Engineer: One glutamate stands out on this surface of inositol-phosphate phosphatase: it is the only acid in a patch made mostly of leucine and alanine. I have the two sequences to start from.
Target: MLRVAMSHPDYTTPEQKRALLGLAEPGVEARPCGSAGLEYLAVARGDLDAVAFSWELAWDHAAGLLLVTEAGGAHLTVAGEPFRITGPNVLPFTAARDEATARRIRELLT
Starting binder: SRESLKERLREMLDEGPDDEKAVLKSVLRQLKRIAKRLPKEEDEDDFDRLFAKLEKDLDDSDDDDGDIDKIVDVIARFLQAVLKKIKS

Modelled complex:
């Protein structure tokens, strides 16, 4: 069971919404993001497997991404690139507790 | 390490300096939320107080020289403390 916090569909483009629907799979429990920083903390702690976000405001993500990567995690956009703080990125992106999980979530989003 | 974290934070700030004060305020707000969710250790820095002071200093300052290094150091110290708690 992969537990994922995701961007709320009401705030996504049609393309991003379609990508996020890829998380509607058996073995994936997806929920709307509450607070980005707290979701990143949960990933870093192993209480959450990944996030899947569709916005770029750099400093919403900077500290969280550092926590995740320093804890052994990884991040990827759907284009297969690391998320770039300065942008632009092909959204959504995932940040996950480890690289294998990040690759799996990216597969679901594409 | 703290020095590696500080370097990465400085690089991020250098690449997007236009709203540096607003950026740091947003980061501090998120770190405060994280701090409230973690148990406080007896010998730990009082990060709630440190963050409140840094936010006040950002509100009172018309420039960002000198104080950026202090803010980056406090952020890196906090991130190190969080990582230590979650890895133990």
């Amino acid at each position: 069971m992969l537990r994922v916090a995701m961007s709320h569909p009401d705030y996504t483009t049609p393309e991003q919404k379609r990508a996020l629907l890829g998380l509607a799979e058996p073995g994936v429990e997806a929920r709307p993001c509450g607070s980005a920083g707290l979701e990143y903390l949960a990933v870093a702690r192993g209480d959450l497997d990944a996030v899947a976000f569709s916005w770029e405001l750099a400093w919403d993500h900077a500290a969280g991404l550092l926590l995740v990567t320093e804890a052994g995690g990884a991040h990827l956009t759907v284009a297969g690139e690391p998320f770039r703080i300065t942008g632009p990125n092909v959204l959504p992106f995932t940040a996950a507790r480890d690289e294998a999980t990040a690759r799996r979530i990216r597969e679901l989003l594409t | 390490s703290r020095e590696s974290l500080k370097e990465r934070l400085r690089e991020m700030l250098d690449e997007g300096p236009d709203d540096e004060k607003a950026v740091l305020k947003s980061v501090l707000r998120q770190l405060k939320r994280i701090a409230k969710r973690l148990p406080k250790e007896e010998d730990e820095d009082d990060f709630d107080r440190l963050f409140a002071k840094l936010e006040k200093d950002l509100d009172d300052s018309d420039d960002d020289d000198g104080d950026i290094d202090k803010i980056v150091d406090v952020i890196a110290r906090f991130l190190q403390a969080v990582l230590k708690k979650i890895k133990s």
What holds them together before anything changes?

Analyst: That glutamate is Glu70, and the binder's Arg8 forms a salt bridge with it. Around this pair the contact is mostly greasy. Binder helix 1 lies near target Leu66 and Ala62, helix 2 runs past Trp59 toward Leu38 and Leu41, and helix 4 covers Leu66, Leu67 and Ala71. These structures and effects are all likely but unverified predictions from a structural model.

Engineer: Start with V23L + L31Y, both on helix 2. Val23 rests on target Trp59, and Leu31 only grazes Ala63. Should this variant bind worse than the starting design?

Analyst: No, it is predicted to bind better, so it becomes the parent sequence. Leu23 touches Trp59 only lightly, along with Ala58, Ala62 and Ile85. Tyr31 now lies against Ala63, and its side chain hydrogen-bonds to that residue's backbone. The tyrosine probably helps by pairing a greasy ring with a polar group, though the two changes are not separated.

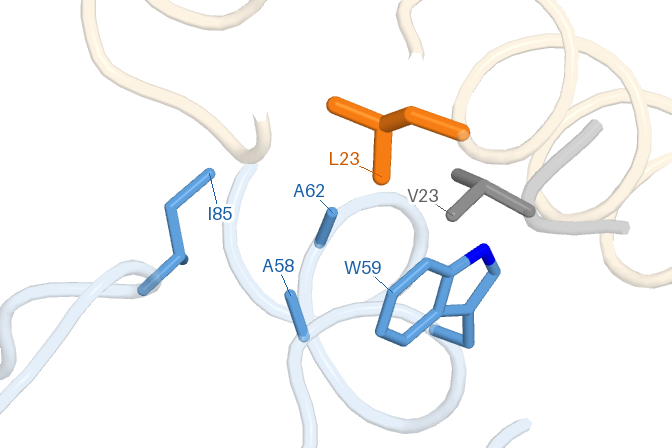
Close-up of V23L, with the old side chain in gray, the new one in orange and target residues Ala58, Trp59, Ala62 and Ile85 in blue. In every panel, a dashed line is a polar contact in that particular model; the text counts only contacts that most of the models share.

Engineer: Next, L5H + R8M on helix 1, where both residues meet Glu70. Does the binder become less sticky toward the target?

Analyst: Yes, far less sticky by prediction, and the parent sequence stays. Leu5 packs against Glu70 and Arg8 pairs with its charge. The model cannot place the variant with confidence, so its new contacts are unknown. Methionine has no charge to offer Glu70, which is a likely part of the loss, but the histidine came along with it.

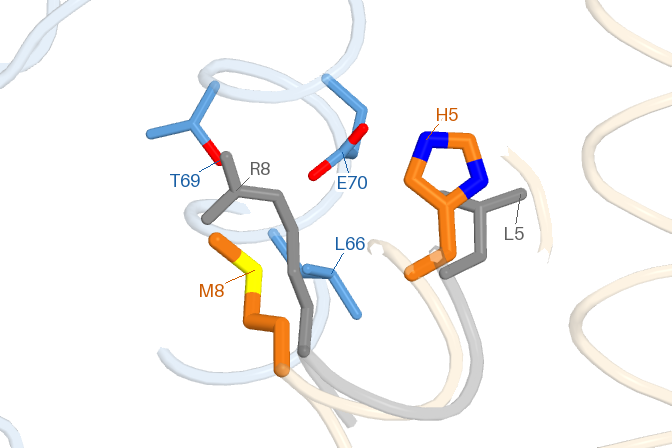
Close-up of R8M and L5H, with the variant laid onto the earlier design's pose and target residues Leu66, Thr69 and Glu70 drawn.

Engineer: Verdict on S26A + Q30T? Ser26 faces Trp59 and Gln30 lies on Ala63, both from helix 2.

Analyst: Beneficial, according to the model, and both changes carry forward. Ala26 still sits on Trp59 and Thr30 still sits on Ala63, so the contacts themselves do not account for the gain. One inference is that smaller, less polar side chains suit these greasy neighbours.

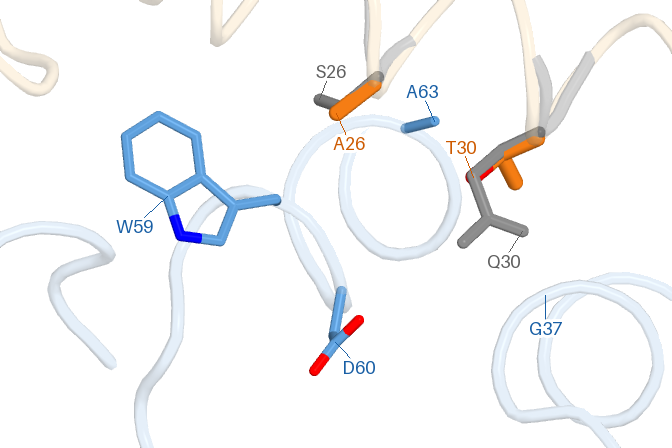
Close-up of Q30T and S26A near target residues Gly37, Trp59, Asp60 and Ala63.

Engineer: Now A22I + L79H. Ala22 is on helix 2 against Trp59, and Leu79 is on helix 4 against Leu66 and Leu67. Should this one bind worse than the parent sequence?

Analyst: Yes, far worse by prediction, so the parent sequence is unchanged. No trustworthy placement emerges for either new side chain. Histidine is more polar than leucine and probably sits poorly between two target leucines, but the bulkier Ile22 could also be at fault.

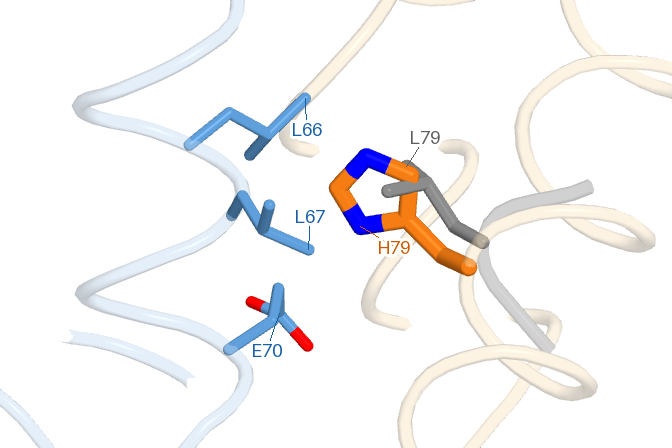
Close-up of L79H near target residues Leu66, Leu67 and Glu70.

Engineer: With R37N + L83F, does the binder lose stickiness? Arg37, on helix 2, lies on target Leu38; Leu83, on helix 4, lies on Glu70 and Ala71.

Analyst: Yes, it is predicted to be far less sticky, and the parent sequence stays. Asn37 keeps Leu38, while Phe83 keeps both its partners and adds Leu67. Elsewhere, the binder's Pro17 lets go of Thr86 and Leu79 lets go of Leu67. Those small losses do not clearly explain so large a drop.

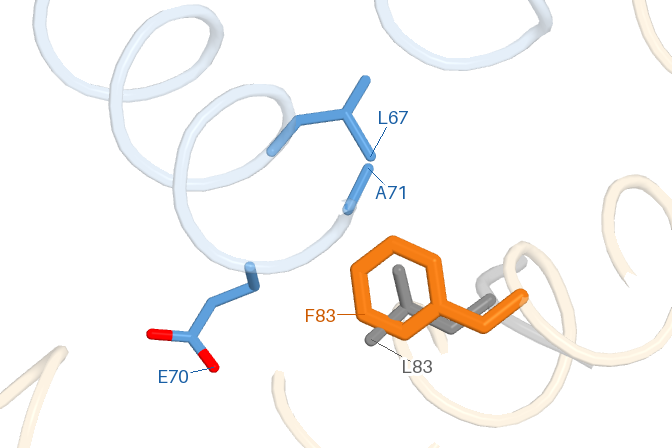
Close-up of L83F near target residues Leu67, Glu70 and Ala71.

Engineer: Verdict on R8W + L79E? In the parent sequence, Arg8 now also hydrogen-bonds to Thr69, beside its salt bridge to Glu70. Leu79 still covers Leu66 and Leu67.

Analyst: Strongly detrimental, as predicted, so neither change is kept. The model gives no reliable position for either residue. Trp8 cannot replace the positive charge facing Glu70, and Glu79 would bring a negative charge to a leucine surface. Either could plausibly hurt, and the pair does not say which matters more.

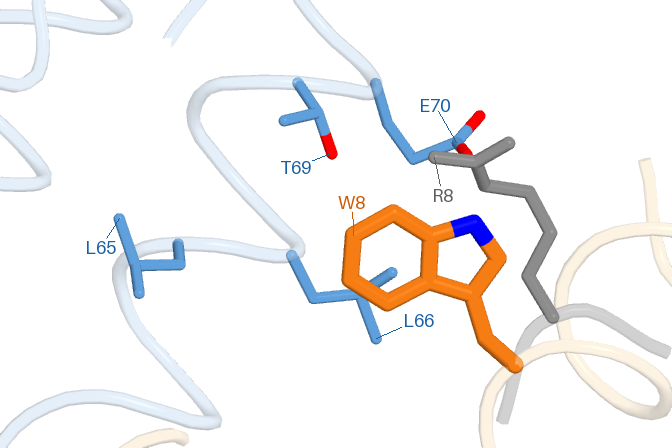
Close-up of R8W, with the variant laid onto the earlier design's pose and target residues Leu65, Leu66, Thr69 and Glu70 drawn.

Engineer: V27I + L83M swaps greasy for greasy. Val27 touches Ala63 from helix 2, and Leu83 touches Glu70 and Ala71 from helix 4. Should it bind worse than the parent sequence?

Analyst: No, about the same by prediction, and the parent sequence is retained. Ile27 keeps Ala63 and reaches Ala62, while Met83 holds both of Leu83's partners. The binder's Met12 gains Ile85 as Pro17 loses Thr86. Similar size and greasiness probably explain the even result.

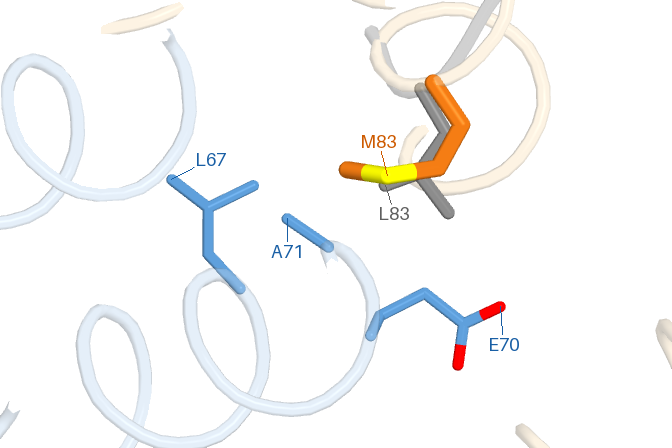
Close-up of L83M near target residues Leu67, Glu70 and Ala71.

Engineer: G16A + I71V looks mild. Gly16 is in the loop after helix 1, just touching Ile85 and Thr86; Ile71, on helix 4, has no steady contact with the target. Is the binder less sticky with them?

Analyst: Yes, far less sticky in the prediction, and the parent sequence stands. Ala16 still brushes Thr86, and Val71 touches nothing on the target. Nearby, Pro17 comes off Ala58, and Arg33 loses its hydrogen bond to Ser35. The contacts do not explain a drop this large.

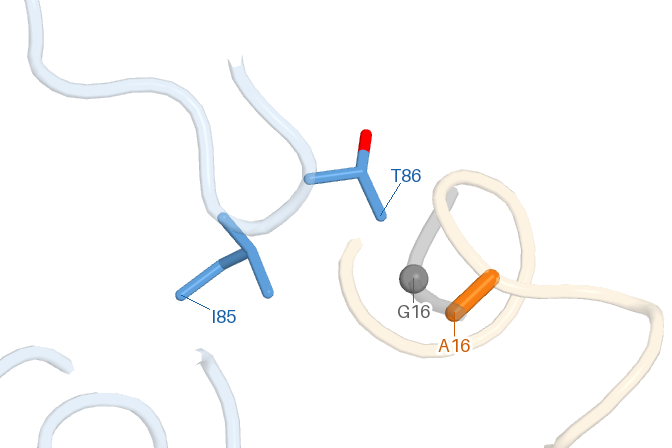
Close-up of G16A near target residues Ile85 and Thr86.

Engineer: Verdict on M12Q + R33N? Met12 packs on Ala62 from helix 1. Arg33, on helix 2, hydrogen-bonds to Ser35 and lies on Leu38.

Analyst: Detrimental, and by a wide predicted margin, so the parent sequence holds. Gln12 actually gains: its side chain hydrogen-bonds to the backbone of Ala62, and it touches Ile85. Asn33 loses the Ser35 bond and only skims Leu38. The shorter asparagine probably reaches less far, but the glutamine is not cleared of blame.

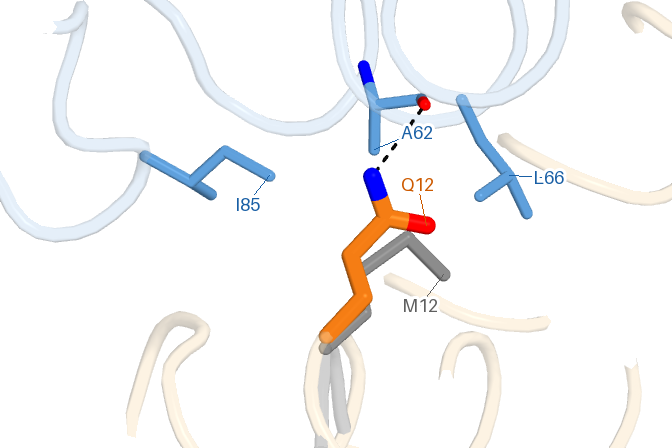
Close-up of M12Q near target residues Ala62, Leu66 and Ile85.

Engineer: What about I34L + R37F, neighbours on helix 2? Ile34 sits on Leu41 and Arg37 on Leu38. Should the variant bind worse than the parent sequence?

Analyst: Yes, worse by prediction, and it is not carried forward. Leu34 touches more than Ile34 did, adding Gly37 and Leu38 to Leu41, and Phe37 stays on Leu38. More greasy contact does not bring a better prediction here, and the contacts do not show why.

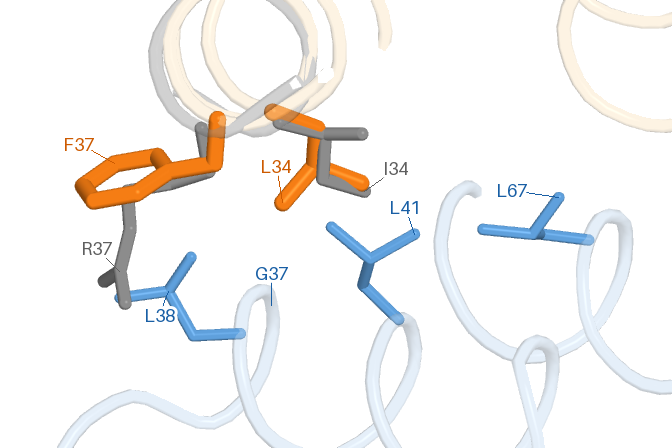
Close-up of I34L and R37F near target residues Gly37, Leu38, Leu41 and Leu67.

Engineer: R8H + Y31W returns to Glu70 and also alters the tyrosine bonded to the backbone of Ala63. Does the binder become less sticky?

Analyst: Yes, far less sticky as modelled, so the parent sequence remains. Neither new side chain has a dependable placement. Histidine is shorter than arginine and often uncharged, so it is probably a weaker partner for Glu70. Trp31 may contribute too, and the two effects cannot be split.

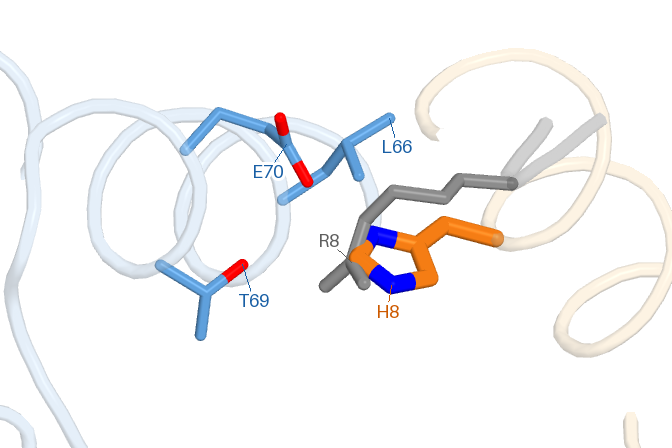
Close-up of R8H near target residues Leu66, Thr69 and Glu70.

Engineer: Verdict on R8I + R37M? This removes two arginines, one at Glu70 and the other on Leu38.

Analyst: Detrimental, with a large predicted loss, and the parent sequence stays. Again the model settles on no confident arrangement. Isoleucine is greasy but uncharged, so the salt bridge to Glu70 cannot form, which likely matters. How much Met37 adds is unknown.

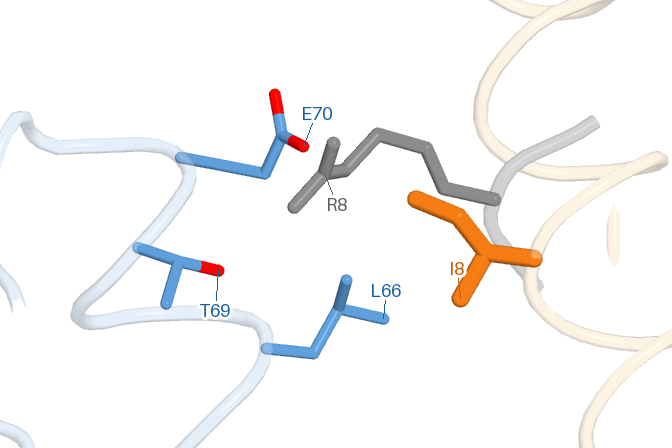
Close-up of R8I, with the variant laid onto the earlier design's pose and target residues Leu66, Thr69 and Glu70 drawn.

Engineer: Consider E15D + P17R. Glu15, at the end of helix 1, just reaches Thr86; Pro17, in the loop, covers Ala58, Trp59 and Thr86. Should this bind worse than the parent sequence?

Analyst: Yes, it is expected to be worse, so both changes are dropped. Asp15 loses touch with the target, and Arg17 only brushes Ile85 and Thr86, giving up Ala58 and Trp59. Met12 picks up Ile85. Trading a greasy proline for a charged side chain probably costs contact with Trp59, though Asp15 may share the blame.

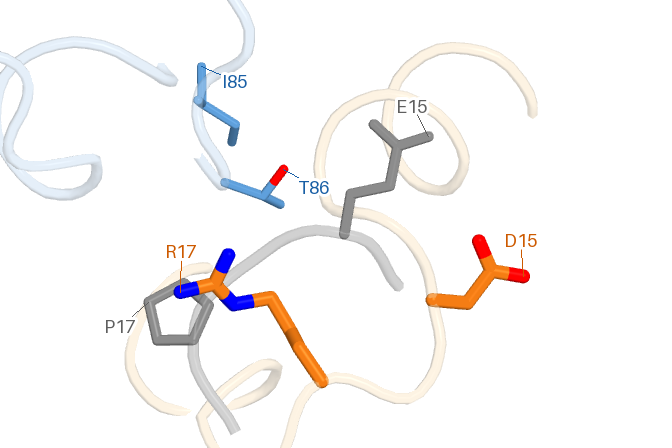
Close-up of P17R and E15D, with the old binder laid onto the new pose and target residues Ile85 and Thr86 drawn.

Engineer: L5Y + I34W adds two aromatic rings, one at Glu70 and one at Leu41. Is the binder less sticky for it?

Analyst: Yes, far less sticky by prediction, and the parent sequence is kept. Tyr5 stays on Glu70. Trp34 keeps Leu41, spreads over Ala63, Gly64 and Leu67, and its side chain hydrogen-bonds to the backbone of Gly37. Meanwhile Tyr31 loses its bond to the backbone of Ala63, and Pro17 loses Thr86. The large tryptophan may disturb its surroundings, but Tyr5 changed as well.

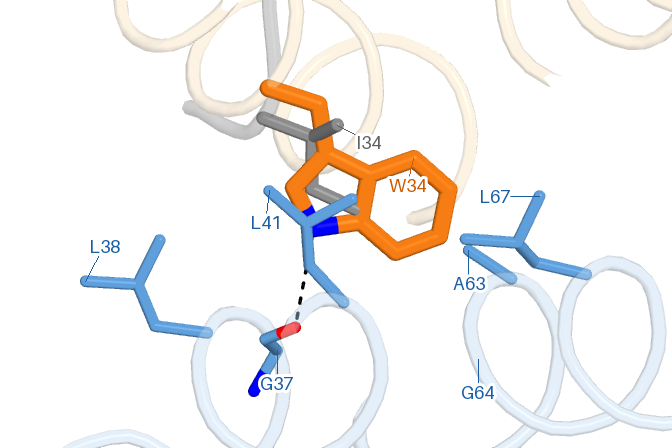
Close-up of I34W near target residues Gly37, Leu38, Leu41, Ala63, Gly64 and Leu67.

Engineer: Verdict on L9S + L83Q? Leu9 packs on Leu66 from helix 1, and Leu83 on Glu70 and Ala71 from helix 4.

Analyst: Detrimental, far below the parent sequence in the prediction, which therefore stays. The variant has no pose firm enough to read contacts from. Both changes put polar side chains where greasy ones sat, a likely cause, though the share of each is unclear.

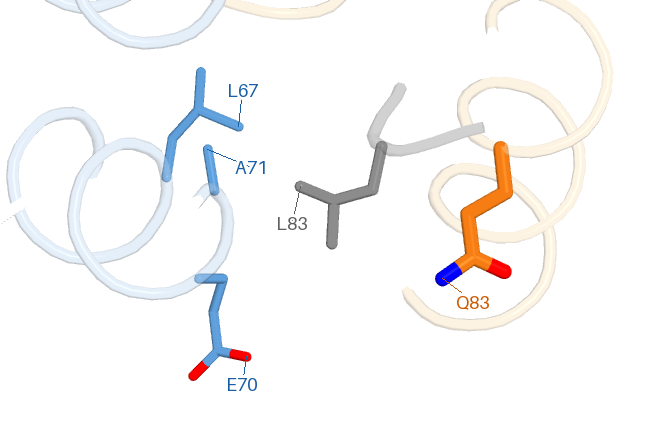
Close-up of L83Q, with the variant laid onto the earlier design's pose and target residues Leu67, Glu70 and Ala71 drawn.

Engineer: L9V + E15Q is gentler on helix 1: Leu9 on Leu66 becomes a smaller greasy residue, and Glu15 near Thr86 loses its charge. Should it bind worse than the parent sequence?

Analyst: No, it is predicted to bind better, and it becomes the new parent sequence. Val9 touches Leu66 more lightly, but Met12 now packs there. Gln15 still only grazes the target, at Ile85 and Thr86. Met12 may make up for the smaller valine; which change brings the gain is not resolved.

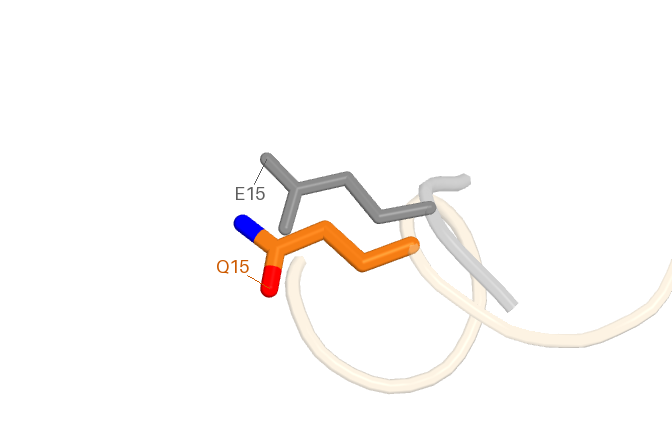
Close-up of E15Q, where no target residue is close enough to be drawn.

Engineer: And I68V + K87R, both on helix 4, neither residue in steady contact with the target? Does the binder become less sticky?

Analyst: No, about equally sticky by prediction, so the parent sequence is unchanged. Val68 still touches nothing on the target. Arg87 gains a side-chain hydrogen bond to the backbone of Glu70, yet that addition brings no clear predicted benefit.

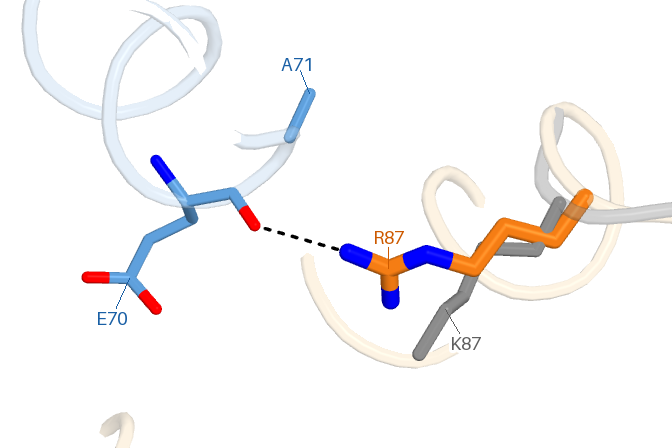
Close-up of K87R near target residues Glu70 and Ala71.

Engineer: Which sequence comes out on top, then?

Analyst: The one carrying V23L, L31Y, S26A, Q30T, L9V and E15Q, predicted to bind far better than the starting design.
Best binder: SRESLKERVREMLDQGPDDEKALLKAVLRTYKRIAKRLPKEEDEDDFDRLFAKLEKDLDDSDDDDGDIDKIVDVIARFLQAVLKKIKS

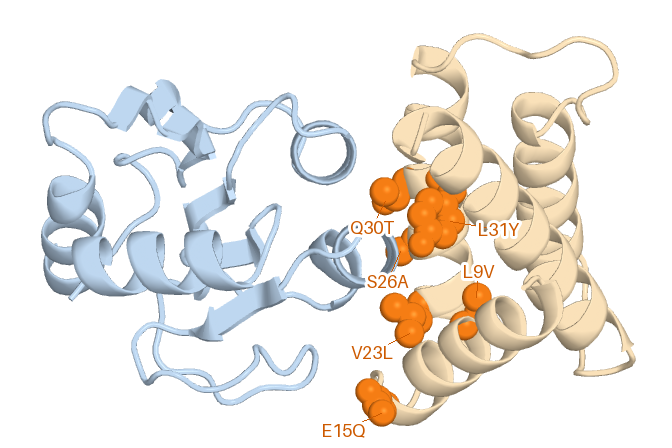
The whole final complex, with the target in pale blue, the binder in pale orange and the side chains that differ from the start as orange spheres.

Engineer: What does this target want from a binder?

Analyst: The predictions favor keeping an arginine at binder position 8, facing Glu70. Methionine, tryptophan, histidine and isoleucine all coincide with large losses there, though always beside a second change. Leu5 belongs to the same corner, and the variants with histidine or tyrosine in its place also fall far behind.

Around that charge, the target favors greasy side chains of moderate size. Position 79 faces Leu66 and Leu67, and both variants with a polar or charged residue there do badly. Position 83 appears to accept leucine or methionine, while the variants with phenylalanine or glutamine fare far worse. Position 9 can be valine, at least beside Gln15, but the variant with serine does poorly.

On helix 2, small residues at 22 and 26 suit Trp59, valine or isoleucine fits at 27, and Tyr31 serves Ala63 with both its ring and its hydrogen bond. Ile34, Arg33 and Arg37 are best left alone, as is Pro17 over Trp59, since every variant that alters them is predicted to be worse.

What to avoid is losing the charge at Glu70, putting polar groups against the leucines, and assuming that more contact means better binding. Because the changes came in pairs, each of these lessons is a lean rather than a proof.